Biochemist: What are we starting from?

Structural biologist: The target is a bacterial RelE/ParE family toxin from a type II toxin-antitoxin system. The structures and effects we discuss come from a model, so they are plausible predictions that remain unverified.

Biochemist: The target sequence is MKFIETKHLLGQIHSLNERFPKIDHDWQDFEETFSVQLGISLGEGVYKFRCKNSSIPTGKSGGFRIIVKVFENKVLPLMIYSKTDISNVSKVQIITALKKVLEEL

The starting nanobody, numbered sequentially along its chain, is QVQLQESGGGLVQAGGSLRLSCAASGQTSGIIVMGWFRQAPGKEREFVALIFIDDGSTYYADSVQGRFTISRDNAETTVYLQMNSLKPEDTAVYYCAAYGLSDDSGLILDVYWGQGTQVTVSS

How does it sit?

Structural biologist: In its CDR2, F52 lies against the target's K69, F71, L76 and L98, and D55 and S57 make polar contacts with K69. In CDR3, Y99 meets the target's L102 and L105, while L101, L107 and L109 line its N-terminal segment. CDR1 and the framework add further contacts.

Biochemist: What does F52I/D54S do to the binder?

Structural biologist: Predicted binding is greatly reduced. Both CDR2 residues touched the target's F71, and the model now cannot place the nanobody reliably. Isoleucine may cover less surface than the ring, but the swaps cannot be separated.

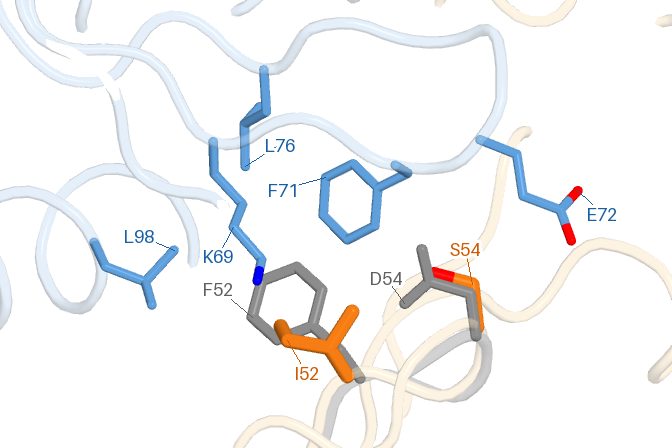
F52I/D54S near the target's K69, F71, L76 and L98, with old side chains gray, new ones orange and target residues blue. Throughout, dashed lines are the polar contacts of just the one model drawn; the text goes by what most predictions agree on, which may be fewer bonds.

Biochemist: And D54A alone?

Structural biologist: Predicted affinity is higher. Aspartate lay against the target's F71, and alanine rests against E72. Removing a negative charge beside that glutamate probably relieves repulsion. This becomes the working design.

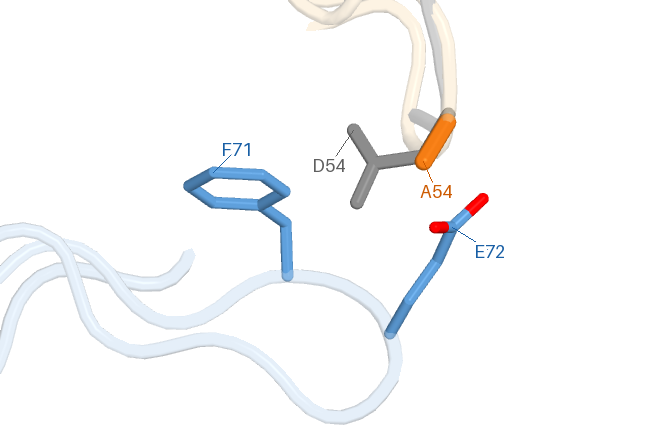
D54A beside the target's F71 and E72.

Biochemist: What about F52W/L107Y?

Structural biologist: That design ranks worse, and its placement is uncertain. The binder's F52 sat among the target's K69, F71, L76 and L98, while L107 made a backbone hydrogen bond with E5. Either larger side chain might crowd its site. We keep neither.

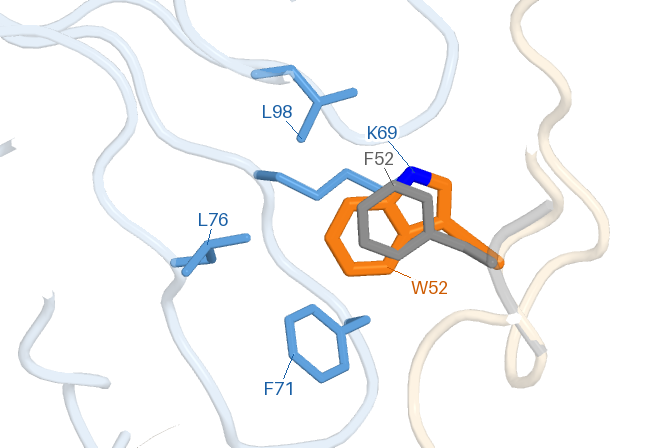
F52W with the target's K69, F71, L76 and L98.

Biochemist: How does V33I/Y99F fare?

Structural biologist: It is predicted to improve binding, and both swaps carry forward. In CDR1, valine only grazed the target's L102, whereas the longer isoleucine sits against it. In CDR3, F99 keeps tyrosine's contacts with L102 and L105, although the binder's L50 loses touch with L102. More nonpolar cover may suit these leucines, but neither swap can claim the credit alone.

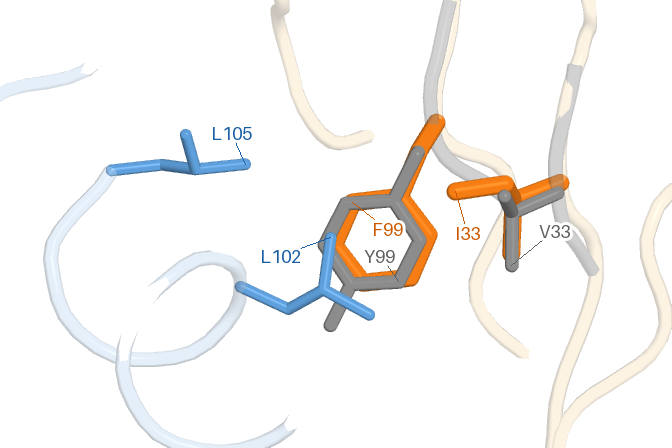
V33I/Y99F beside the target's L102 and L105.

Biochemist: And F52D/F99W?

Structural biologist: Predicted affinity is much lower, with no dependable binding position. Aspartate puts a charge where F52 met a largely nonpolar surface, and tryptophan adds bulk where F99 met the target's L102 and L105. Either could be responsible.

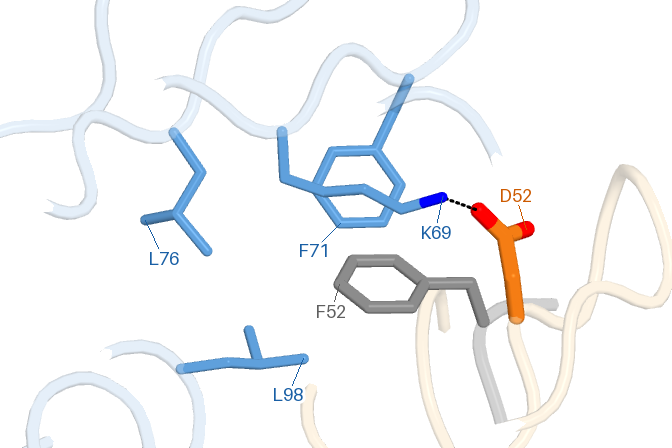
F52D with the target's K69, F71, L76 and L98.

Biochemist: What happens with F52Y/Y59P?

Structural biologist: It ranks far worse, and the model settles on no clear arrangement. Both original rings touched the target's L98. Tyrosine brings a hydroxyl to that greasy patch, while proline removes a ring and could distort the strand at the end of CDR2.

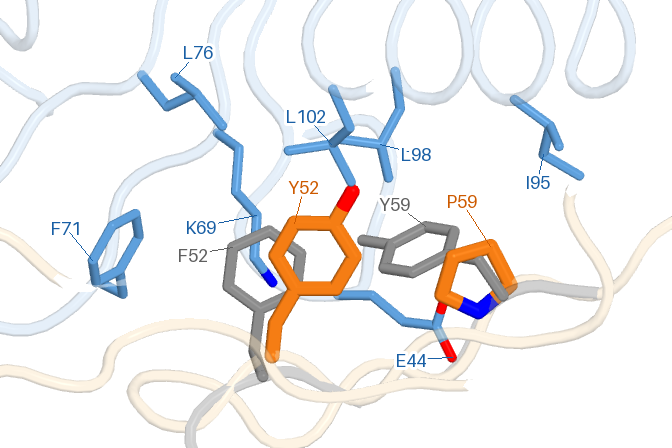
F52Y/Y59P laid onto the earlier design's pose, near the target's K69, F71, L76 and L98.

Biochemist: In CDR3, what about L107S/L109F?

Structural biologist: The pair is expected to reduce affinity sharply. L107 touched the target's K2 and bonded to the E5 backbone, and L109 touched L105. The new placement is unreliable, so I can only suggest that serine offers too little surface or phenylalanine too much bulk.

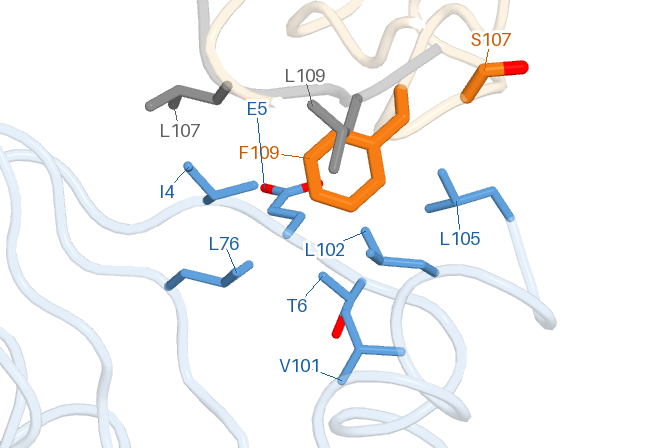
L107S/L109F laid onto the earlier design's pose, near the target's I4, E5 and L105.

Biochemist: And G106R/V111A?

Structural biologist: Predicted binding is improved, so both join the working design. Their own contacts do not explain it: glycine brushed the target's K74, arginine finds no stable partner, and position 111 just skims L105 either way. Elsewhere, the binder's L50, L107 and L109 pick up the target's L102, F3 and I4, respectively, so CDR3 may settle differently.

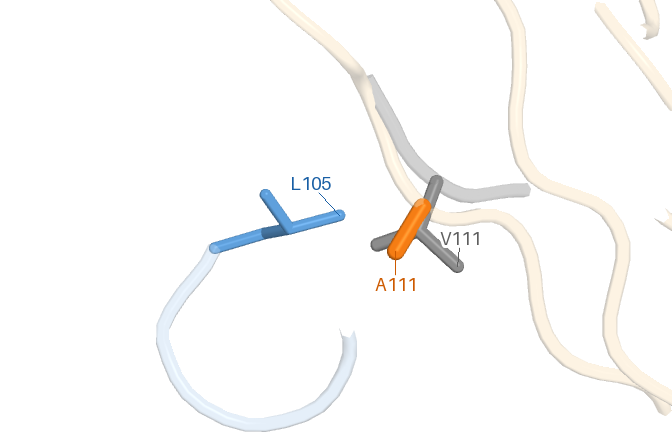
V111A beside the target's L105.

Biochemist: What comes of S102R/D103P/S105P/I108T?

Structural biologist: It ranks better, and we carry all four forward. Binder positions 102, 103 and 105 make no lasting target contact before or after. T108 rests on the target's E5, which isoleucine hardly reached. The binder's R106 now forms a salt bridge with E5, and L107 reaches K74. The prolines may stiffen CDR3 in a useful shape, though no swap is isolated.

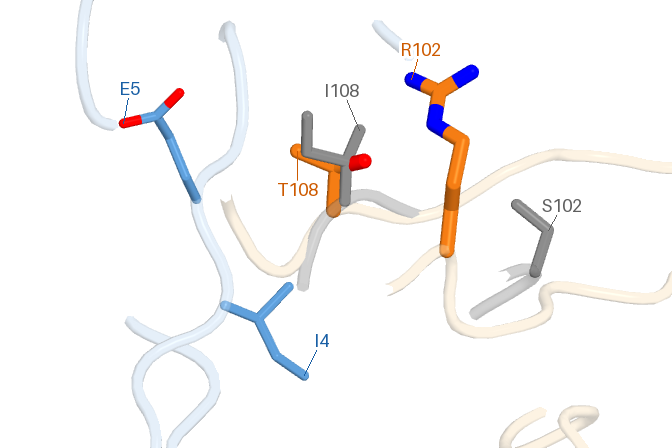
I108T and S102R, shown with the target's I4 and E5.

Biochemist: How about F52D/L101D/L107F/L109I?

Structural biologist: Predicted binding is strongly reduced, and the complex is poorly defined. All three CDR3 leucines touched the target's I4. The design reshapes that cluster and puts charges both there and at position 52, which probably costs nonpolar contact at both sites.

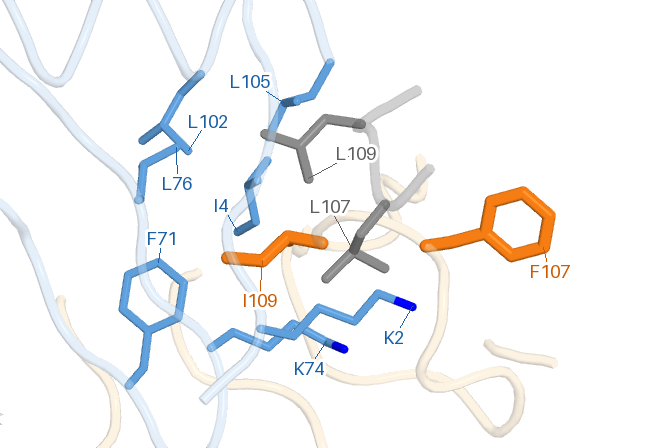
L107F/L109I near the target's I4, K74 and L105.

Biochemist: And F52E/L109W?

Structural biologist: This design ranks far worse, with no trustworthy placement. Glutamate replaces the ring that met the target's F71, L76 and L98, and tryptophan may be too large where L109 touched I4 and L105.

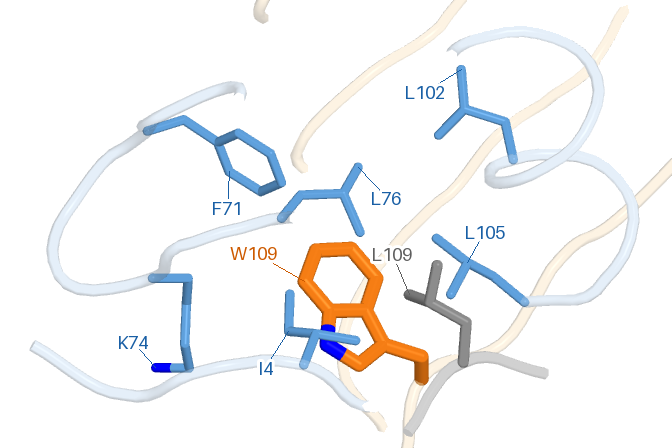
L109W near the target's I4, L102 and L105.

Biochemist: What does L101W do by itself?

Structural biologist: It is predicted to impair binding severely. Leucine touched the target's I4 and K74, but tryptophan keeps only K74, and the binder's S57 loses contact with E44. The large ring probably cannot fit beside I4 as leucine does.

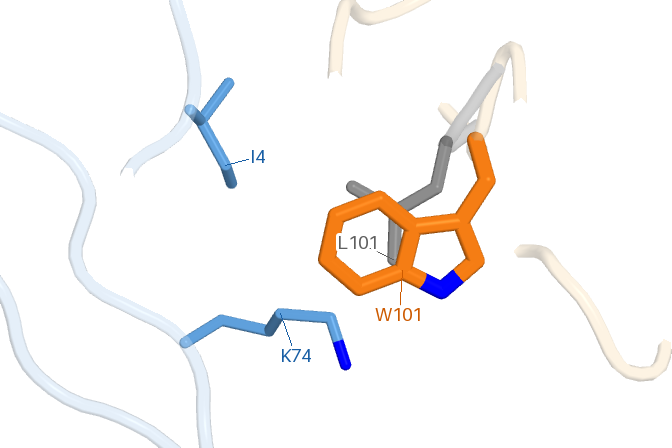
L101W with the target's I4 and K74.

Biochemist: What about F52Y/S57A/R106F/L109F?

Structural biologist: Predicted affinity is far lower, and the binding position is unresolved. Alanine cannot make S57's hydrogen bond to the target's K69, nor phenylalanine R106's salt bridge with E5. Nonpolar contacts at binder positions 52 and 109 change too, so the blame cannot be assigned.

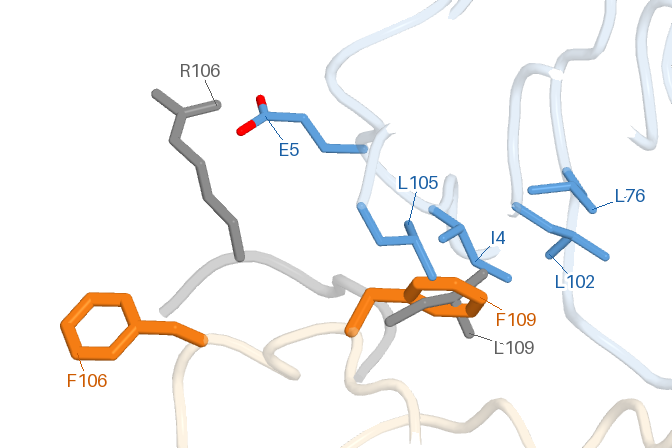
R106F/L109F laid onto the earlier design's pose, near the target's I4, E5 and L105.

Biochemist: And F52R alone?

Structural biologist: Predicted binding is greatly reduced, and the model cannot position the nanobody with confidence. Phenylalanine lay against the target's F71, L76, L98 and K69. Arginine likely suits the nonpolar residues poorly and may repel the lysine.

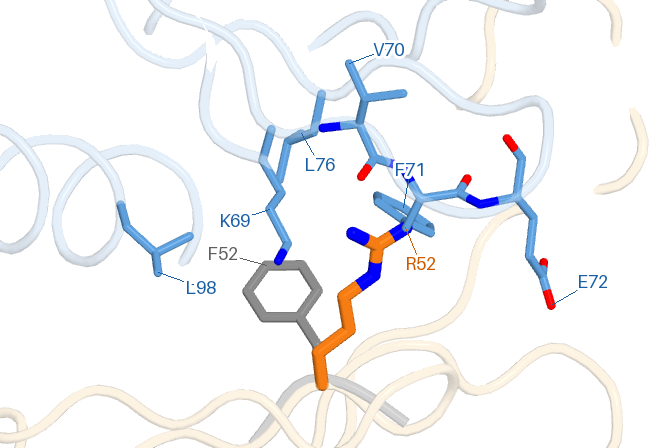
F52R laid onto the earlier design's pose, near the target's K69, F71, L76 and L98.

Biochemist: How does F52E/L107M turn out?

Structural biologist: It is expected to reduce affinity substantially. The binder's E52 forms a salt bridge with the target's K69 and keeps F71, but gives up L76 and L98, while D55 loses its own bridge to K69. M107 keeps I4 and K74 and adds K2, but the backbone bond to E5 goes. Smaller contacts shift both ways. The new bridge seems merely to replace the old one, leaving those losses unpaid.

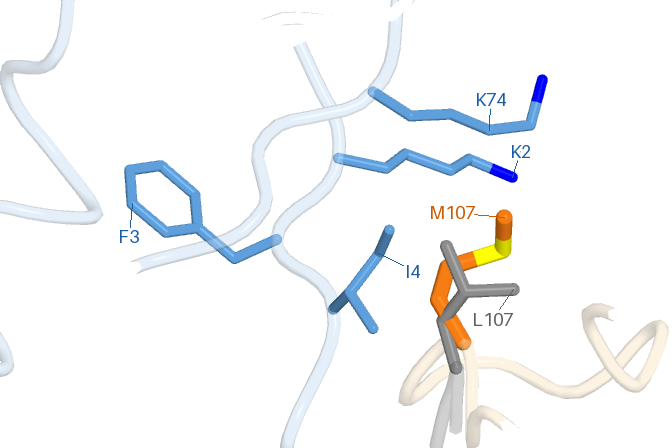
L107M with the target's K2, I4 and K74.

Biochemist: And F52R/D55Y/S57A/L107M?

Structural biologist: It ranks far worse, without a reliable arrangement. The binder's D55 and S57 were polar partners for the target's K69, and the design removes both while placing a positive charge nearby. F52R alone already ranked far worse, so the effect of methionine, where L107 met I4 and K74, is unclear.

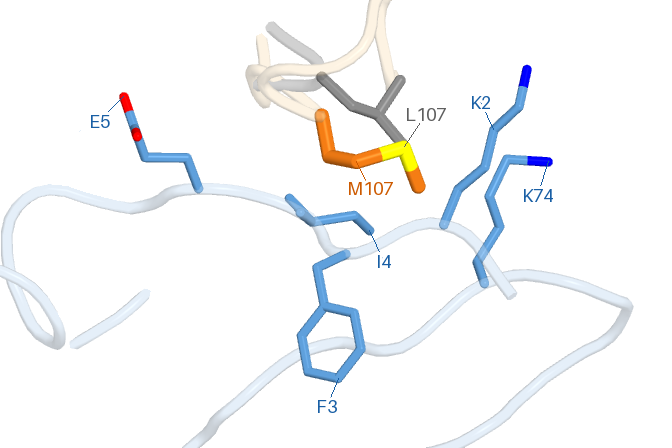
L107M laid onto the earlier design's pose, near the target's I4, E5 and K74.

Biochemist: Which design comes out best overall?

Structural biologist: The one carrying V33I/D54A/Y99F/S102R/D103P/S105P/G106R/I108T/V111A. Its predicted affinity is much higher than at the start, and its interface is modelled with confidence.

Its sequence is QVQLQESGGGLVQAGGSLRLSCAASGQTSGIIIMGWFRQAPGKEREFVALIFIADGSTYYADSVQGRFTISRDNAETTVYLQMNSLKPEDTAVYYCAAFGLRPDPRLTLDAYWGQGTQVTVSS

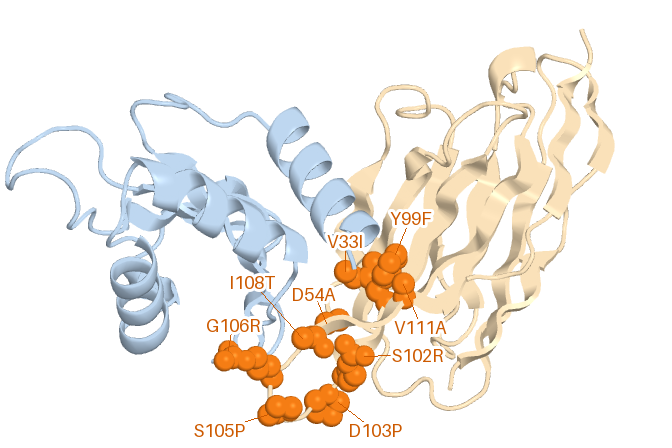
The whole final complex, with the target pale blue, the binder pale orange and side chains that differ from the start as orange spheres.

Biochemist: So what does this target want from a binder?

Structural biologist: The predictions favor closely fitted nonpolar side chains with polar partners around them. The binder's F52 covers the target's F71, L76 and L98. Its I33 and F99 meet L102, and leucines at 101, 107 and 109 gather around I4. At the edges, the best design pairs its D55 and S57 with the target's K69, and its R106, T108 and L107 backbone with E5. A small, uncharged residue is favored at binder position 54, beside the target's E72.

The clearest things to avoid are arginine at binder position 52 and tryptophan at 101. Every design that replaced F52, L107 or L109 ranked worse, though nearly all carried several swaps, so the predictions favor keeping those residues without showing that each is irreplaceable.